A nanobody against an Actinomycetaceae antibiotic biosynthesis monooxygenase

The nanobody covered a patch of this monooxygenase where helices and loops border a stretch of β-sheet, a surface that mixes hydrophobic side chains with charged ones. All structures and outcomes here were computed, and binding was never measured.

Target sequence: MTFVNICALSYPQGAEKMIEERFAHRAEMVDTMEGFRAFKLLRPVEGENRYYVVTEWESEEAFNKYMEWRDTRPDPAKQPQNTGMEITLMNFETVEDTEVAGK

Starting nanobody: QVQLQESGGGLVQAGGSLRLSCAASGRILSDFNVAWFRQTPGKEREFVAAILRISGNTLYADSVKGRLTISRGNAKNTVSLQMNVLKPDDTAVYYCAAYLSTLPFYVYYWGQGTQVTVSS

Residues are numbered sequentially along each chain, without an antibody numbering scheme. Every substitution was in the nanobody, and each variant was compared with the baseline, the best design up to that point.

The first variant combined S101G and F105K in CDR3 and was strongly disfavored by the calculation. S101 had hydrogen-bonded to target D71, and F105 had lain among target L9, M18, I19, R22, F23 and M85. The variant had no reliable pose to inspect. Glycine removes the hydroxyl and lysine brings charge to a largely hydrophobic site, so either could have been responsible.

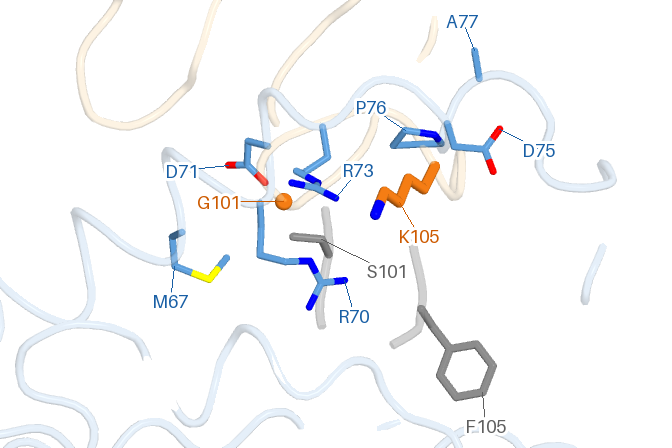
F105K and S101G overlaid on the earlier pose near target R70, D71 and D75, with old side chains gray, new ones orange and target residues blue. The close-ups each come from a single predicted structure, whose polar contacts are dashed; a bond that most other predictions lack is treated as absent in the text.

R53Y in CDR2, paired with L100A in CDR3, underperformed badly in silico. R53 had only grazed target M67 and L89, and L100 had been just as lightly engaged with target I87 and L89. The variant could not be placed with confidence, and such marginal contacts do not explain so large a loss.

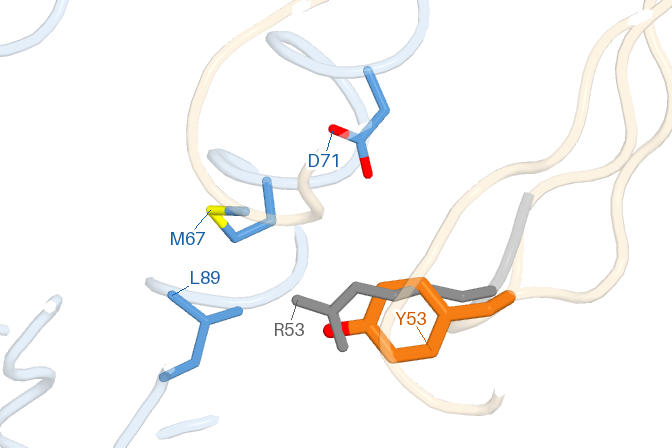
R53Y overlaid on the earlier pose beside target M67, D71 and L89.

With Y99F and L103P in CDR3, predicted binding was essentially unchanged. Removing the hydroxyl at 99 cost the hydrogen bond to the backbone of target D71. Proline at 103 kept the leucine's contact with target Y66 and exchanged V30 for R70, while nanobody T102 lost its backbone hydrogen bond to R70. The pair was tolerated but not retained.

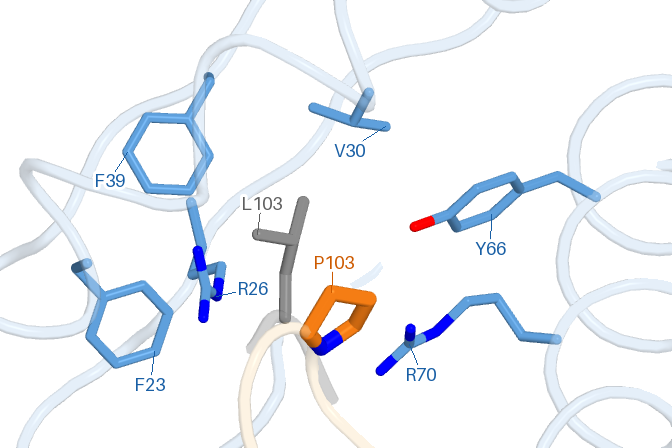
L103P among target F23, V30, Y66 and R70.

Y108F, near the end of CDR3, outperformed the starting design in silico and became the baseline. The tyrosine had rested against target P76 and Q79, and the phenylalanine reached P74 and D75 as well. Nearby, nanobody L103 gained contact with target F39 and a backbone hydrogen bond to R70, and nanobody Y106 met target P74. A ring without a hydroxyl probably fitted more closely against this proline-rich loop.

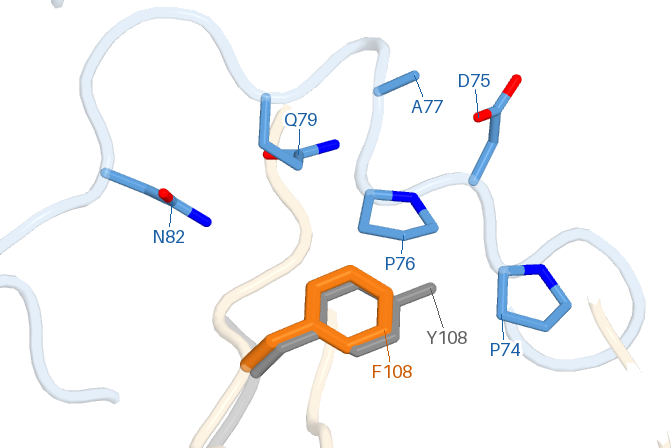
Y108F against target P74, D75, P76 and Q79.

P104L in CDR3 made no appreciable difference to the prediction and was set aside. Leucine kept the proline's contacts with target R22, F23 and R26 and extended to F39 and V53. However, nanobody F105 lost touch with target F23, and the backbone hydrogen bond from nanobody L103 switched from target R70 to R26. These shifts may have offset the extra packing.

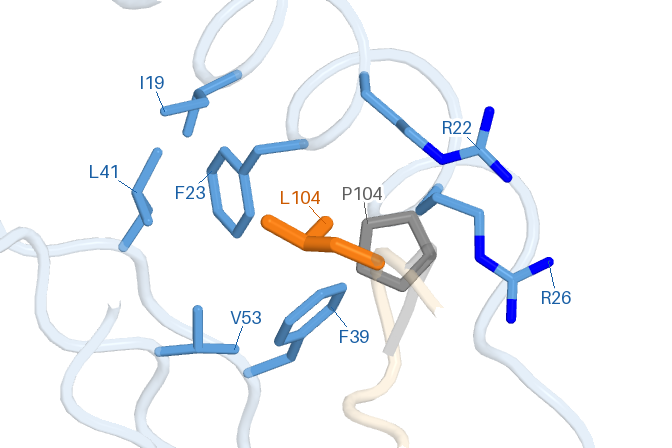
P104L among target R22, F23, R26, F39 and V53.

P104A also came out level in silico, leaving the baseline in place. Alanine gave up target R26 but still touched R22 and F23 and kept the backbone hydrogen bond to R22. Proline, leucine and alanine all made that bond, which suggests that side-chain size mattered little here in this background.

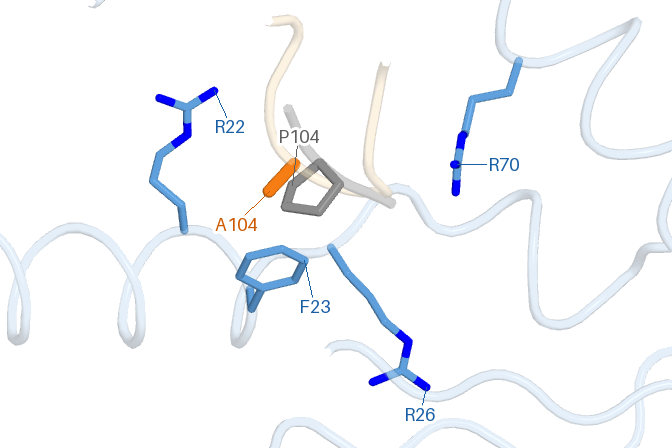
P104A beside target R22, F23 and R26.

Predicted binding was much weaker with L59R in CDR2 and Y99E in CDR3. Arginine kept little of the leucine's contact with target T72. Y99 had hydrogen-bonded to the backbone of target D71 and lain against D71 and P74, whereas glutamate put a negative charge close to that aspartate. Nanobody framework residues F37 and F47 also lost their contacts with target P76 and P74. Repulsion is a plausible cause, though L59R may have contributed.

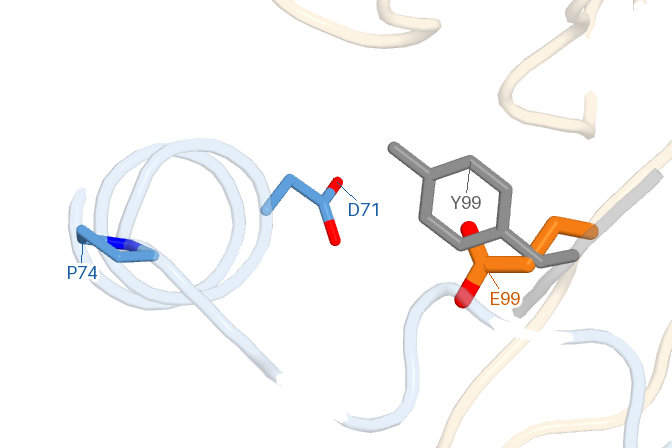
Y99E near target D71 and P74.

The calculation strongly disfavored S101E together with F108Y. Glutamate exchanged the serine's hydrogen bond to target D71 for a salt bridge with R70, and nanobody R53 formed another with D71. Tyrosine at 108 hydrogen-bonded to the backbone of target D75 but lost the phenylalanine's packing along P74, D75, P76 and Q79. The new polar pairs apparently did not make up for what they displaced.

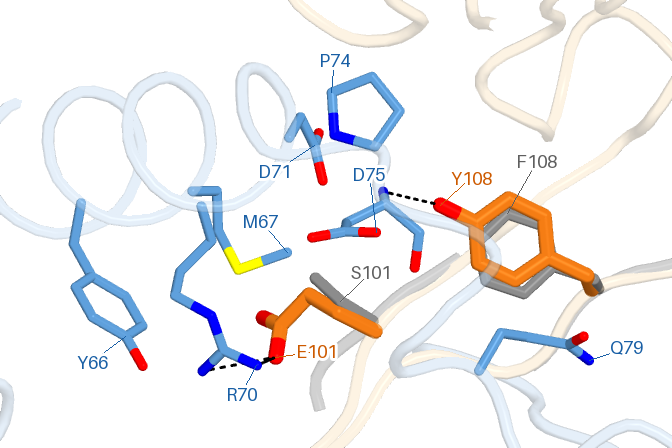
S101E and F108Y with target M67, R70, D71 and D75.

L103P with Y106Q, both in CDR3, was favored by the calculation, and both were carried forward. Proline kept target V30 and the backbone hydrogen bond to R70, trading F23 and F39 for V53. Glutamine gave up the tyrosine's packing against target R70, R73 and P74, but kept the hydrogen bonds to the R70 and R73 backbone and added one to that of D75. A flexible amide may suit this run of exposed backbone, although neither substitution was tested alone.

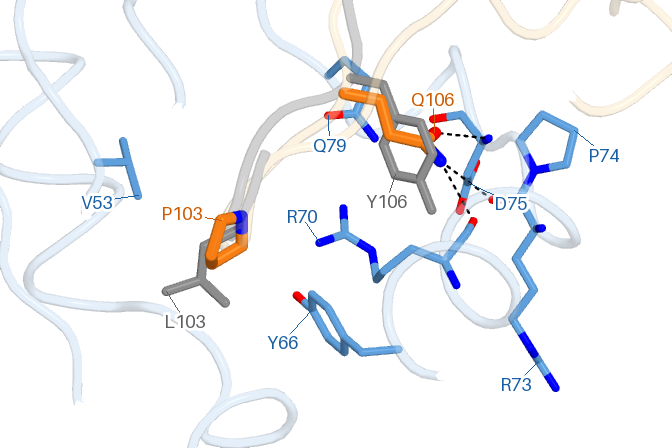
Y106Q and L103P with target V53, R70, R73, D75 and Q79.

S55R in CDR2 underperformed the new baseline in silico. The serine's hydrogen bond to target E68 became a salt bridge, but nanobody I54 moved off target M67, and nanobody P103 lost its backbone hydrogen bond to target R70. The charge pairing was perhaps worth less than the fit disturbed by the longer side chain.

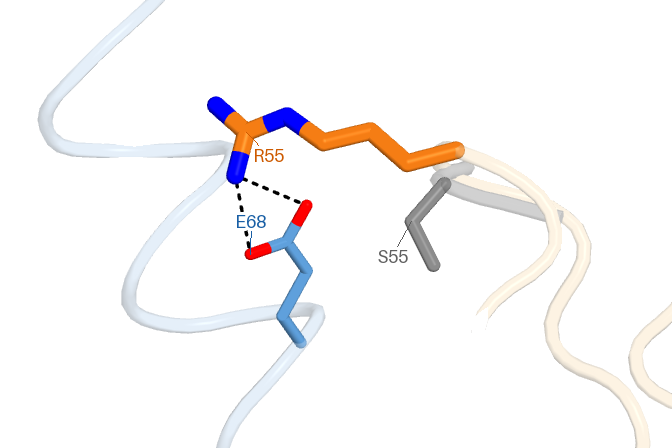
S55R beside target E68.

P104A with Q106Y left predicted binding about where it was, and neither was kept. Alanine still touched target R22 and F23, though without the backbone hydrogen bond to R22. Tyrosine lost the glutamine's bonds to the backbone of target R73 and D75 while regaining packing against R70 and P74. That trade may have been roughly even, which cautions against crediting glutamine alone for the earlier gain.

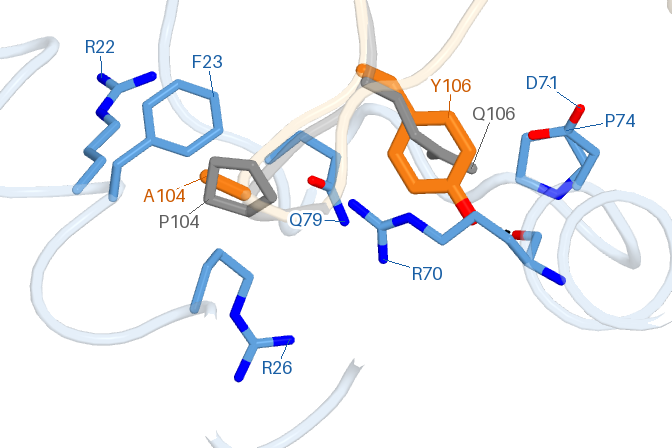
Q106Y and P104A with target R22, F23, R70, P74 and Q79.

For F105Y in CDR3, the calculation showed no clear preference, so phenylalanine stayed. Tyrosine kept the contacts with target R22, P80 and M85 and the backbone hydrogen bond to R70, and touched F23 in place of L9. The site seemed to accept either aromatic ring.

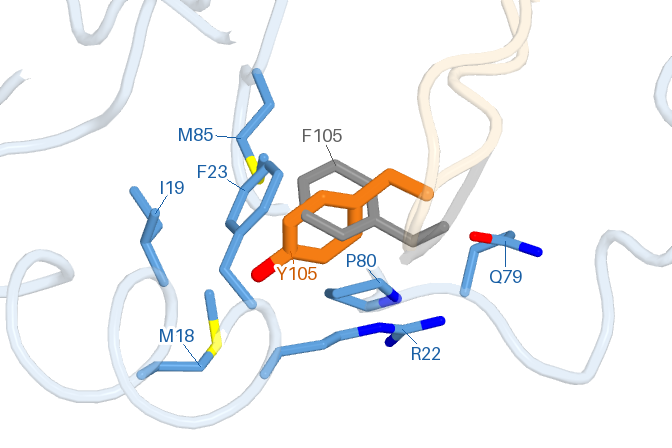
F105Y among target R22, F23, P80 and M85.

Restoring both tyrosines, with Q106Y and F108Y, made predicted binding weaker. Position 106 again lost its hydrogen bonds to the backbone of target R73 and D75. Tyrosine at 108 kept target P74 and P76 but lost D75 and Q79, and nanobody T102 lost its backbone bond to target R70. Since Q106Y had been tolerated alongside P104A, and phenylalanine had already beaten tyrosine at 108, F108Y was the likelier cause.

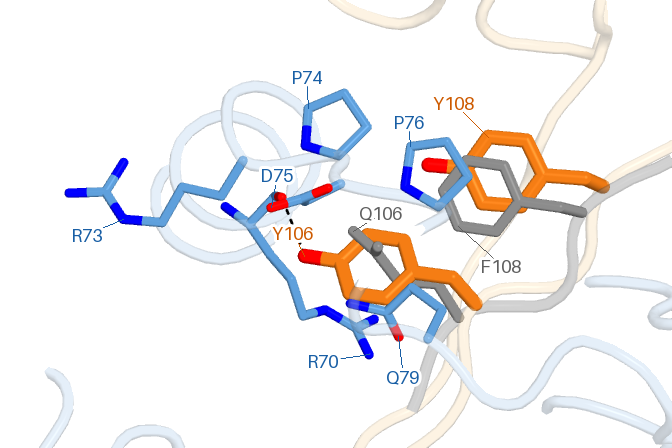
Q106Y and F108Y along target R70, R73, P74, D75, P76 and Q79.

N33Q in CDR1, combined with Y99E, was heavily disfavored by the calculation. N33 and Y99 had both hydrogen-bonded to target D71. Glutamine now only brushed D71 and P76, and glutamate found no lasting contact. The pose shifted, taking nanobody F37, F47 and L59 away from target P76, P74 and T72. Both variants containing Y99E fared very poorly, which implicates the acid without clearing N33Q.

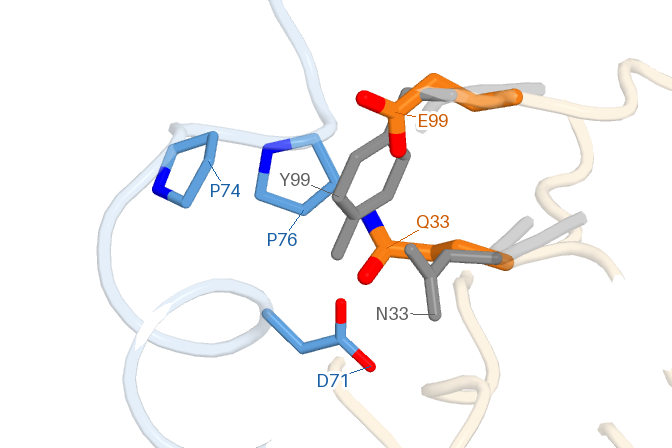
Y99E and N33Q near target D71, P74 and P76.

S55A in CDR2 and S101N in CDR3 together underperformed in silico. Alanine could not replace the serine's hydrogen bond to target E68, and neighboring nanobody I54 lost target N64 and M67. Asparagine preserved the contacts of S101 with target R70 and D71, though nanobody T102 lost its backbone bond to R70. The missing hydroxyl at 55 is a reasonable suspect, but the bulkier residue at 101 could share the blame.

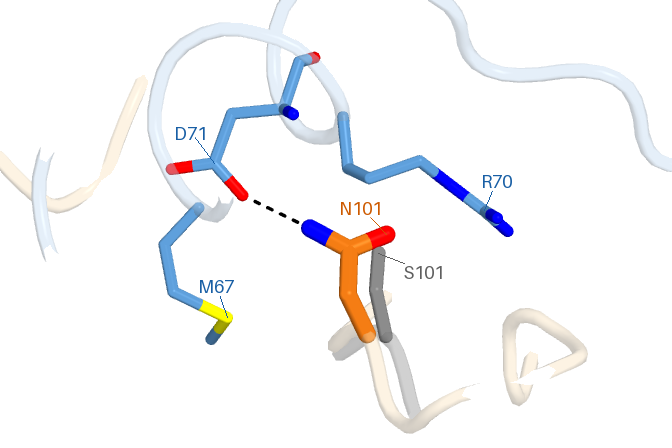
S101N beside target M67, R70 and D71.

Predicted binding was stronger with T102N and P104L in CDR3, and both were adopted. Asparagine kept the threonine's contact with target C7 and its backbone hydrogen bond to R70, while exchanging I87 for V53. Leucine again reached past target R22 and F23 to F39 and V53. Between them, nanobody P103 gave up target V53 and its bond to R70 but gained F39, T55 and Y66. P104L alone had been neutral on an earlier baseline, so the gain may reflect T102N or a joint repacking of the loop tip.

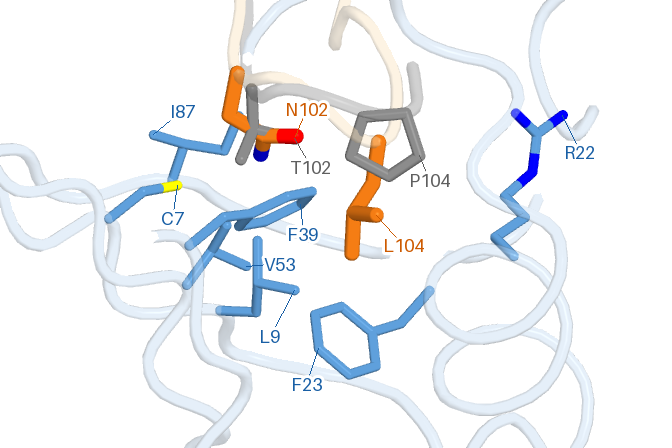
P104L and T102N among target C7, R22, F23, F39 and V53.

That variant was the best overall. It carried T102N, L103P, P104L, Y106Q and Y108F, all in CDR3, and far outperformed the starting nanobody in silico, with a confidently predicted interface.

Final nanobody: QVQLQESGGGLVQAGGSLRLSCAASGRILSDFNVAWFRQTPGKEREFVAAILRISGNTLYADSVKGRLTISRGNAKNTVSLQMNVLKPDDTAVYYCAAYLSNPLFQVFYWGQGTQVTVSS

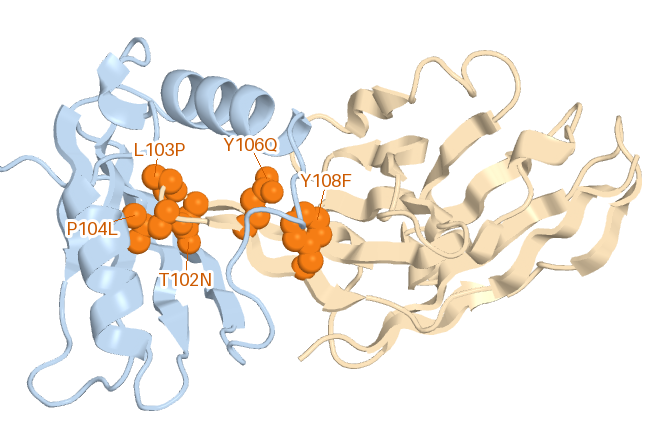
The final complex, with the target pale blue, the nanobody pale orange and the side chains that differ from the start as orange spheres.

On this target, the predictions favored a CDR3 tip that filled the mostly hydrophobic surface around target C7, F23, V30, F39, V53 and Y66. Nanobody N102, P103 and L104 did this as a group, with backbone hydrogen bonds to target R70 and R22, next to an aromatic residue at 105 against target R22 and M85. Along the target loop from R73 to Q79, the clearest preference was for phenylalanine over tyrosine at nanobody 108. Glutamine at 106 supplied hydrogen bonds to that loop's backbone, though tyrosine there could be tolerated.

Target E68 and D71 were best met by neutral polar groups: nanobody S55 and N57 for the former, and N33, Y99 and S101 for the latter. The calculations argued against acids at 99 or 101, lysine at 105 and changing R53 and L100 together, although this evidence all came from paired substitutions. They also disfavored trading a compact hydrogen bond for a salt bridge, as arginine did at 55.